# A minibinder against an IrrE N-terminal-like domain

A tryptophan at the start of a target helix is the landmark of this site, and several separate stretches of the binder gather around its ring. The target is an IrrE N-terminal-like domain-containing protein from Hoyosella, possibly a single domain of it, and the binder is a 74-residue miniprotein. All structures and binding effects described here come from prediction, and none from a laboratory measurement.

Target sequence: MSEKRAVERRAREVLARLRMPEPWSIDALIGEVSAVMGFEIQVQTVPPEALEDSPCGMTLVCPGQAVLVVAEGSPRWHTELVICHELAHMLLEHQSGEKPPRELLQAWFPSFDPDDVQMMFGRTTFDTREEQEAELLATLIVDQGTAKKSARMLGTFLG

Starting binder: KTLTITVFEFIIAASDLLEDDGQEDLAQELRRALFRFLGPEGLEKLMKIMEEIGNVEAEVKDDTVTIRKIEKKN

The predicted pose of the binder on its target:
């Protein structure tokens, strides 16, 4: 119980630092996070097999920018949730990445200079607590406060 | 007789209901499914899980799900 409360407190603390865009859009959110973090953020899609070991998505850290890598083939609402999840790791300052193998970059990111990629997150990079924090924060960012109402509606509907 | 909410809202709401019912591990597993790749096959599997949890029929269109209770008259 206290660990769940600590996860929630951390996620809500970070959420309070964001000026949520109005109207909300994923591009506007990326802009706000970029401003908060102080570097450029780009999104790139890849075939799902490129993310086989990184089911939540991947982030490549380069000088002055981060590239969020997401799988193609998902519904838009889910792609936006995955993007928010990667943004959540950034906002929470989860920093346990490793340098990507050169072969990975050459196979799936041929437009990148391998020497510019400083770090990669997304393989089993983060511990359970960090994933719980990022998942909760991403949920709060996307939810905009509607999930509790929907839970009451669903519970009443099911009876 | 029907409820229409977003797929995201349904999954979160179902997870909350499971948690309230004391099934915390299943609730967490359901939430984690949101953050994994959801190609057409993954979305179909998720829909089937939601139908079993709620004893409902569900139809997904774009980013919403329409839910109908299953009445057992047979």
């Amino acid at each position: 119980m206290s660990e769940k409360r600590a996860v929630e407190r951390r996620a809500r603390e970070v959420l309070a630092r964001l000026r949520m865009p109005e109207p909300w859009s994923i591009d506007a959110l990326i802009g706000e996070v970029s401003a908060v973090m102080g570097f450029e953020i780009q999104v790139q899609t890849v075939p799902p097999e490129a993310l086989e070991d990184s089911p939540c998505g991947m982030t490549l850290v380069c000088p002055g920018q981060a590239v969020l890598v997401v799988a193609e083939g998902s519904p838009r609402w889910h792609t936006e949730l995955v993007i928010c999840h990667e943004l959540a790791h950034m906002l929470l300052e989860h920093q346990s990445g490793e340098k990507p193998p050169r072969e990975l970059l050459q196979a799936w990111f041929p437009s990148f200079d391998p020497d510019d990629v400083q770090m990669m997150f997304g393989r089993t990079t983060f511990d359970t607590r960090e994933e719980q924090e990022a998942e909760l924060l991403a949920t709060l960012i996307v939810d905009q406060g509607t999930a509790k109402k929907s839970a009451r509606m669903l519970g009443t509907f099911l009876g | 007789k029907t409820l229409t909410i977003t797929v995201f809202e349904f999954i979160i709401a179902a997870s909350d209901l499971l948690e309230d019912d004391g099934q915390e591990d299943l609730a967490q597993e359901l939430r984690r499914a949101l953050f994994r790749f959801l190609g057409p096959e993954g979305l179909e599997k998720l829909m089937k899980i939601m139908e079993e949890i709620g004893n409902v029929e569900a139809e997904v269109k774009d980013d919403t799900v329409t839910i109908r209770k299953i009445e057992k008259k047979n």

That tryptophan is target W77, which meets binder V7, F8, L34 and D63 in the starting model. Nearby, binder F35 lies against target L81, H85, E135 and A138, while the binder's first helix and terminal strands cover a hydrophobic patch formed by target M153, L154, F157 and L158. Every substitution is in the binder, and each mutant is built on and compared with the incumbent, the best design so far.

## The rim and the F157 patch

G39D adds an acidic side chain in binder helix 3, where the glycine only grazes target G73 and S74. Computed binding goes down, and the model cannot place the mutant with confidence. The position may lack room for a side chain, or may need glycine's backbone freedom.

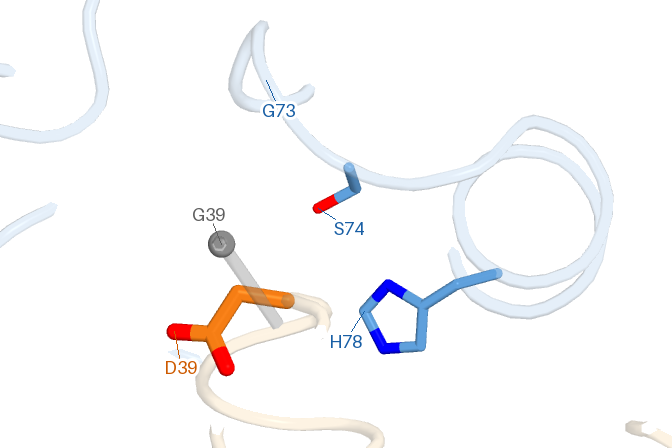
G39D overlaid on the incumbent's pose near target G73, S74 and H78, with the old side chain gray, the new one orange and target residues blue. These views use one predicted model apiece and draw its polar contacts as dashes; the description keeps to bonds found in a majority of the models.

L3M/E9H changes a strand 1 leucine that rests on target M153, L154 and F157, and a helix 1 glutamate that brushes target T146 and S150. The pair comes out far behind in the prediction, with no reliable binding mode. Methionine's extra flexibility or the missing charge could each be responsible.

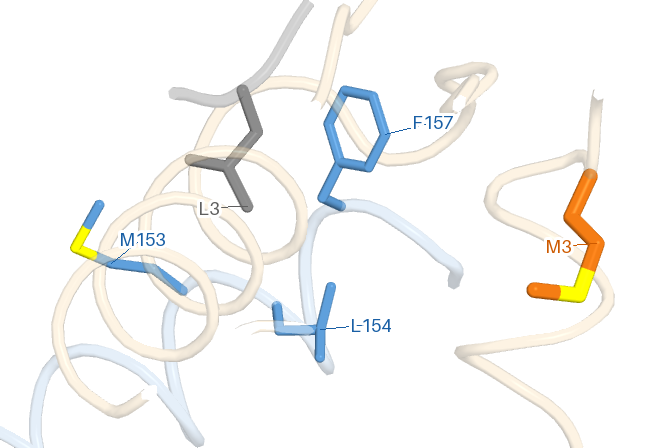
L3M overlaid on the incumbent's pose beside target M153, L154 and F157.

E9I replaces the same glutamate alone, putting a hydrophobic residue next to target T146 and S150. The predicted effect is strongly negative, and the binder's position becomes uncertain. The glutamate's faint contacts do not explain a loss this large, though a flexible acid plausibly suits these hydroxyl-bearing neighbors better than isoleucine or histidine does.

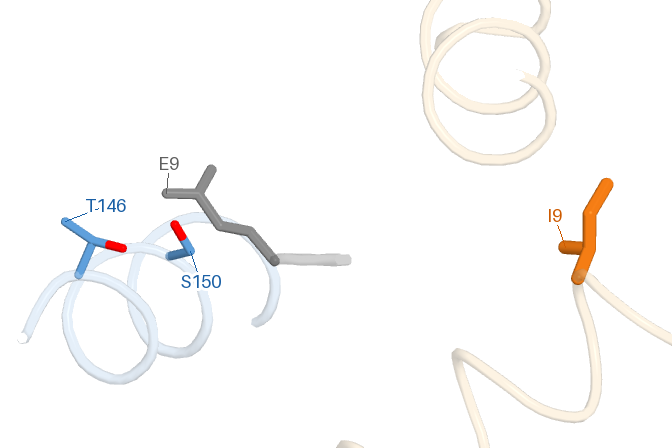
E9I overlaid on the incumbent's pose beside target T146 and S150.

P40Q/D63I alters a helix 3 proline that skims target G73 and a loop aspartate that lies against target W77. The modelled interface deteriorates sharply, leaving no dependable contacts to inspect. The mutant gives up both a backbone constraint and a polar group, and their effects cannot be separated.

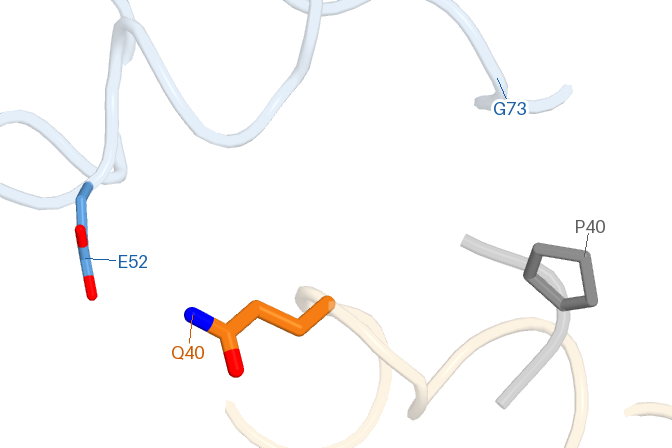
P40Q overlaid on the incumbent's pose near target E52 and G73.

L3D/V7T makes two hydrophobic positions polar: the leucine on target M153, L154 and F157, and the helix 1 valine on target W77. This is predicted to be severely damaging, and no well-defined complex emerges. Burying a carboxylate against nonpolar side chains is usually costly, and threonine's hydroxyl may add to the penalty.

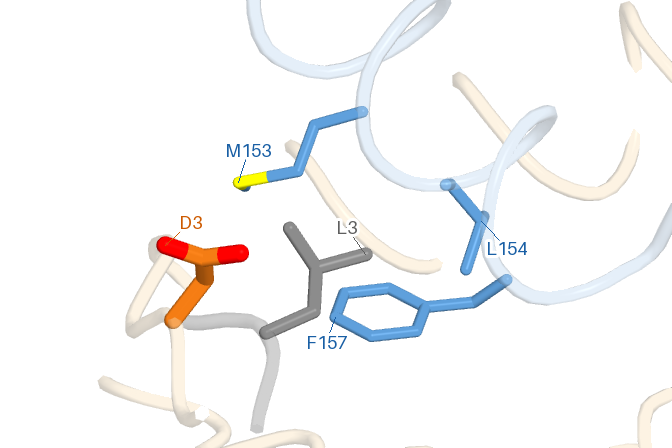
L3D with target M153, L154 and F157.

L3F/K69I enlarges that leucine and replaces a strand 3 lysine lying along target F157 and L158. Computed binding drops steeply, and the docking is again unreliable. Extra hydrophobicity is evidently not enough here. Phenylalanine may crowd the patch, or isoleucine may lack the lysine's reach.

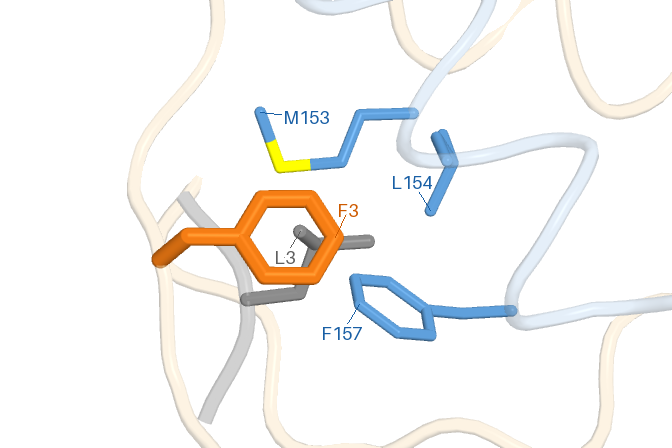
L3F with target M153, L154 and F157.

## Helix 2 and the loops around W77 and H78

L34P falls in binder helix 2, where the leucine contacts target W77 and L81 and its backbone hydrogen bonds to target H78. The mutant finishes far behind in the prediction, without a trustworthy placement. Proline probably distorts the helix while also removing the leucine's hydrophobic contact.

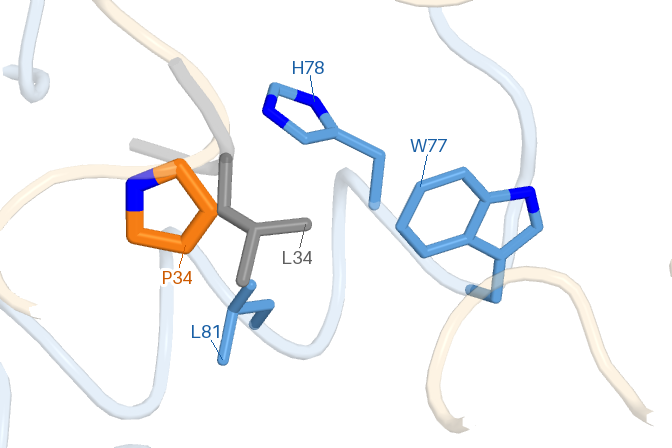
L34P overlaid on the incumbent's pose beside target W77, H78 and L81.

D63I/R68I replaces the aspartate on target W77 and a strand 3 arginine that just reaches target F157. The predicted effect is heavily negative, with the arrangement of the chains left in doubt. Both mutants carrying D63I fare badly, which hints that position 63 needs a polar residue, although neither isolates it.

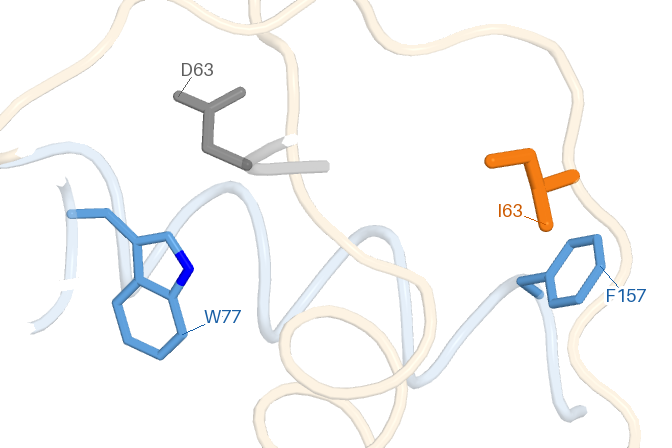
D63I overlaid on the incumbent's pose, with target W77 and F157.

F37W/I67V enlarges a loop phenylalanine that sits on target P48 and A71, and trims a strand 3 isoleucine on target F157. Computed binding goes down, and the model settles on no convincing pose. The larger ring may be hard to accommodate, though the shorter valine could also contribute. The starting design remains the incumbent.

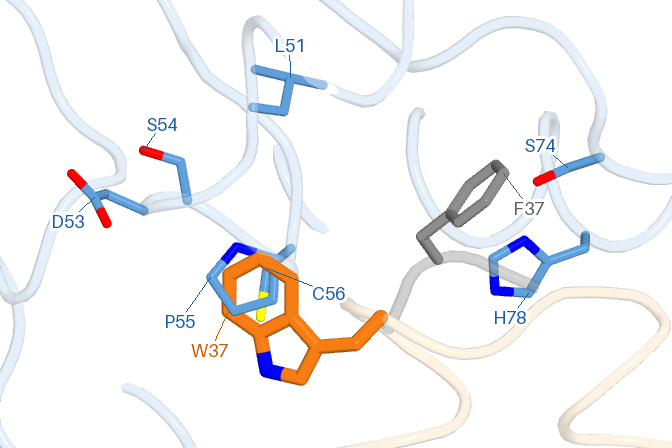
F37W overlaid on the incumbent's pose near target P55, C56, S74 and H78.

F37S swaps the same ring on target P48 and A71 for a small polar side chain. The modelled interface improves, and this mutant becomes the incumbent. The backbone of binder S37 now hydrogen bonds to the backbone of target P55. Binder F8 also gains contact with target W24, and binder P40 with target P75 and W77. Removing bulk probably lets the loop settle closer, which would also fit the result with tryptophan.

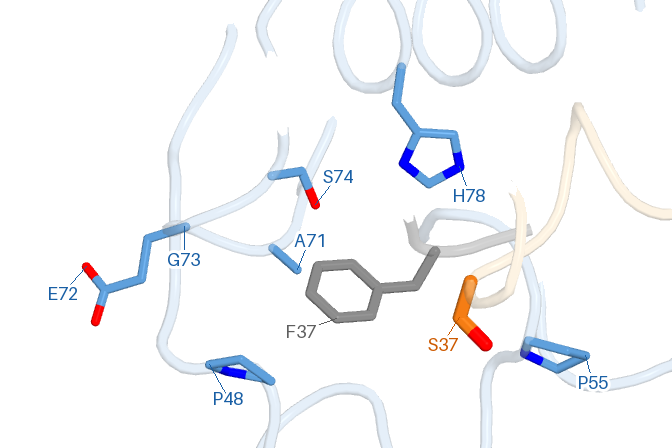
F37S with target P48, P55, A71 and H78.

F35V/L43E shrinks the helix 2 phenylalanine on target L81, H85, E135 and A138, and charges a helix 3 leucine that now lies on target W77. The combination is predicted to be very damaging and gives no credible complex. Valine may be too short to reach these partners, and glutamate is a poor stand-in for leucine against an aromatic ring.

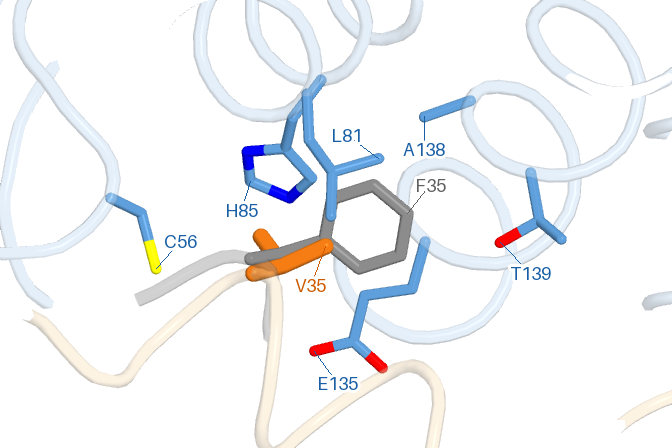
F35V with target L81, H85, E135 and A138.

L43E/K69R pairs the same change on target W77 with a substitution of the lysine, which in this incumbent contacts target F157 and hydrogen bonds to its backbone. Computed binding falls a long way, and the pose is unresolved. Since arginine preserves the charge, suspicion rests mainly on the recurring L43E, without proof.

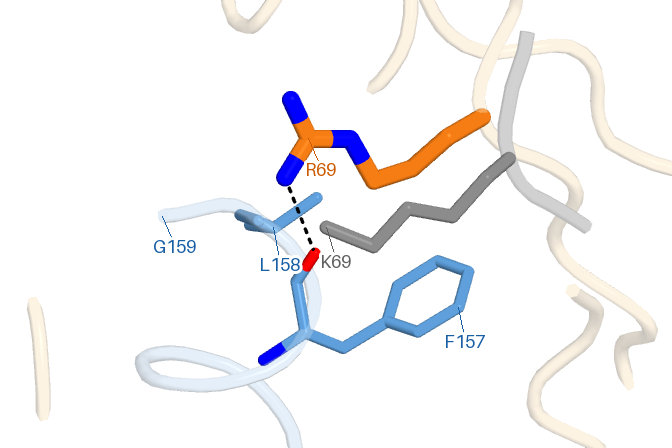
K69R with target F157, L158 and G159.

L34F/S37D changes the leucine that touches target W77 and bonds through its backbone to target H78, along with the serine bonded to target P55. The modelled interface deteriorates badly. Binder F34 merely grazes target L81, and binder D37 leans on target P55 and C56 without the backbone bond. Binder F8 gains target E80, but binder F35 loses target E135. The larger side chains seem to unseat this segment.

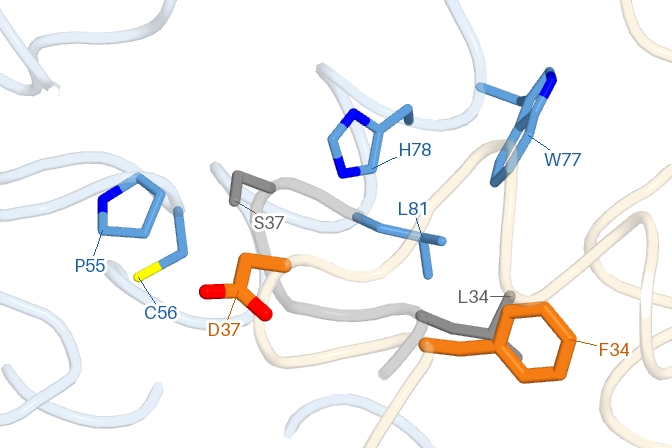
L34F/S37D with target P55, C56, W77, H78 and L81.

## Polar groups near R76 and H85

R36S/D63E edits two loops. The arginine rests on target C56, with a backbone hydrogen bond to target H78, while the aspartate forms a salt bridge with target R76 and bonds to the backbone of target W77. The pair comes out ahead in the prediction and is carried forward.

Binder S36 keeps the bond to target H78. Binder E63 contacts target R76 and W77 and hydrogen bonds to both their backbones, although the salt bridge disappears, as does the contact of binder P40 with target P75. Glutamate's extra length may help it cap the start of the target helix, but shedding the bulky arginine could matter as much.

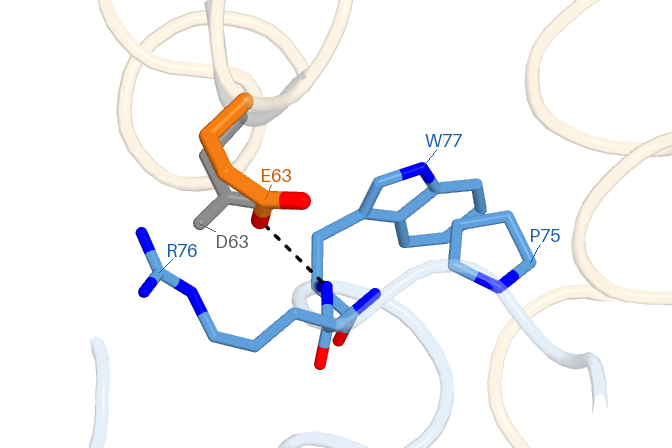
D63E with target P75, R76 and W77.

D16N/F35Q neutralizes a helix 1 aspartate that skims target A151 and replaces the phenylalanine on target L81, H85, E135 and A138. Computed binding goes up, making this the new incumbent. Binder Q35 still lies against target L81, H85 and E135, and adds hydrogen bonds to target H85, T139 and the E135 backbone. These apparently outweigh the lost contacts of binder F8 with target L81 and binder S37 with target P55.

An amide seems well matched to this partly polar pocket. Binder N16 makes no lasting contact, so glutamine is the likelier source of the gain, though it is not tested alone.

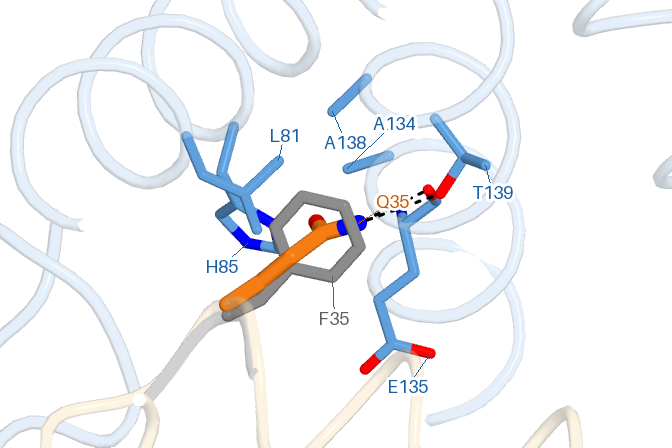
F35Q with target L81, H85, E135, A138 and T139.

## Helix 3, the H85 pocket and strand 3

P40I/G54E changes two helix 3 residues, a proline now resting on target H78 and a glycine just within reach of target L158. Both together are predicted to be tolerated, with no clear gain, so the incumbent stays. Binder I40 contacts target P75, and binder E54 and K69 pick up target L158. Meanwhile binder F10, L17 and V56 lose target L154, G155 and L158 respectively, suggesting an even trade.

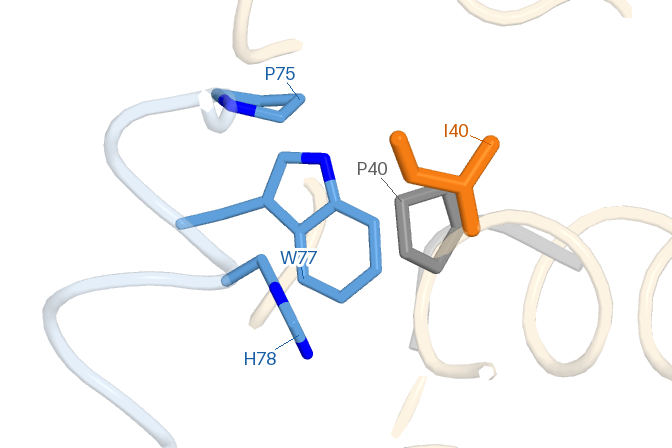
P40I with target P75, W77 and H78.

Q35F/L38E restores phenylalanine in place of the glutamine bonded to target H85, T139 and E135, and changes a loop leucine that has no consistent target contact in the incumbent. The predicted effect is negative. Binder F35 regains target A138 but cannot make the amide's hydrogen bonds, and binder E38 finds no steady partner. Binder I12 gains target A147, while binder F8 loses target E80 and binder E9 loses target T146 and S150. This supports a preference for glutamine, although L38E may share the cost.

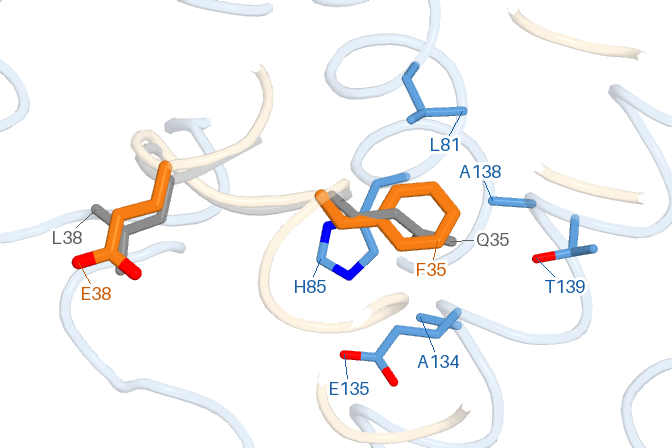
Q35F/L38E with target L81, H85, E135, A138 and T139.

G54N/D62E revisits the glycine near target L158 and lengthens a loop aspartate at the fringe of target W77. Computed binding is essentially unchanged, and the mutant is set aside. Binder N54 reaches target L158 and binder S37 recovers target P55, while binder E62 stays peripheral. As with G54E, binder F10 and L17 lose target L154 and G155, so a side chain at 54 may displace helix 1 slightly.

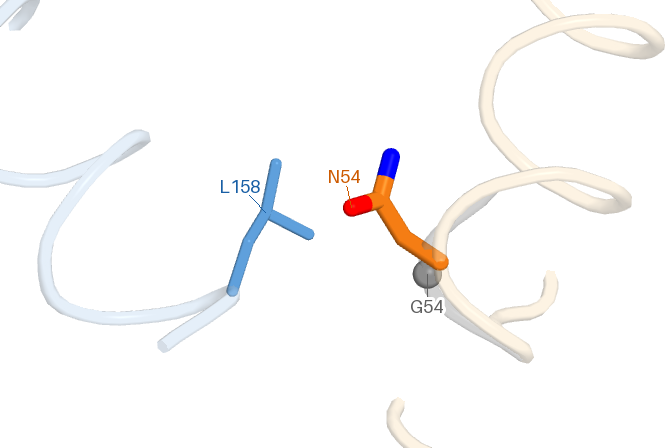
G54N with target L158.

I67V/R68Y alters neighbors in strand 3, the isoleucine lying on target F157 and the arginine that scarcely meets it. The mutant comes out level in the prediction and is not kept. Binder V67 maintains the contact and Y68 remains marginal. Valine appears sufficient here, which points to tryptophan as the problem in F37W/I67V, albeit on a different background.

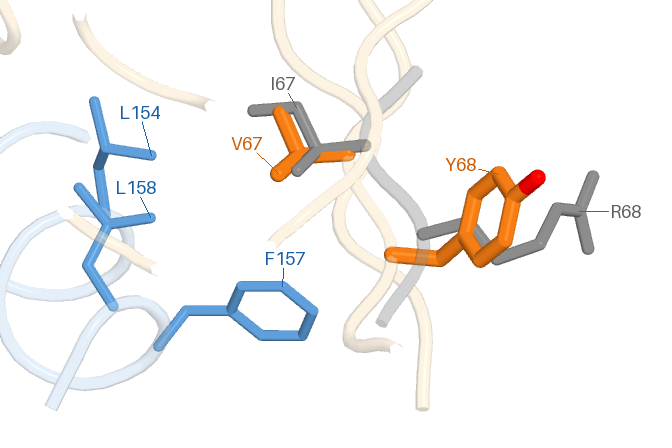
I67V/R68Y with target L154, F157 and L158.

## The interface as a whole

The best design carries D16N/F35Q/R36S/F37S/D63E. It comes out far ahead of the start in the prediction, and its interface is modelled with confidence.

Final binder: KTLTITVFEFIIAASNLLEDDGQEDLAQELRRALQSSLGPEGLEKLMKIMEEIGNVEAEVKDETVTIRKIEKKN

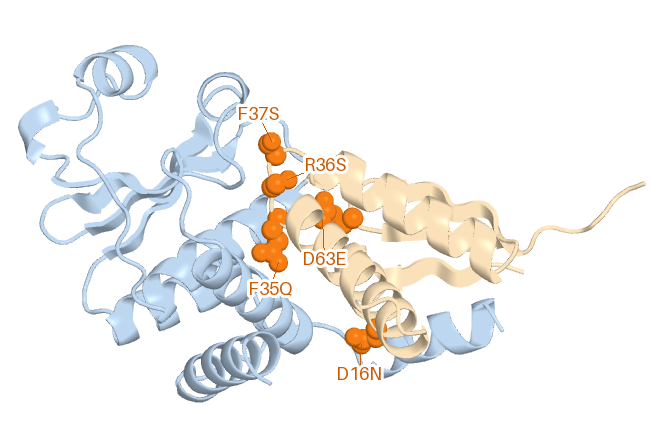
The final complex, with the target pale blue, the binder pale orange and side chains that differ from the start as orange spheres.

The predictions favor a hydrophobic collar around target W77, supplied by binder V7, F8, I11, L34 and L43. Mutants that put proline or phenylalanine at 34, threonine at 7 or glutamate at 43 all do much worse, though only proline is tested alone. On the other hydrophobic patch, binder L3, F10, A13, L17, V56, I67 and K69 cover the stretch from target A151 to L158. No mutant that replaces L3 or K69 holds up, whereas valine appears acceptable at 67.

Elsewhere, the predictions favor well-placed polar groups over bulk. Glutamine suits binder position 35, bonding to target H85, T139 and the E135 backbone, while binder R32 forms a salt bridge with target E135. Serines at 36 and 37 accompany backbone bonds to target H78 and P55, and large rings at 37 are best avoided. Glutamate at 63 reaches the backbone of target R76 and W77. Binder G39 is worth keeping, and so is E9, which in the final model touches target T146 and S150 and bonds to the backbone of target A147. Positions 54, 62 and 68 appear to accept change, with no predicted benefit.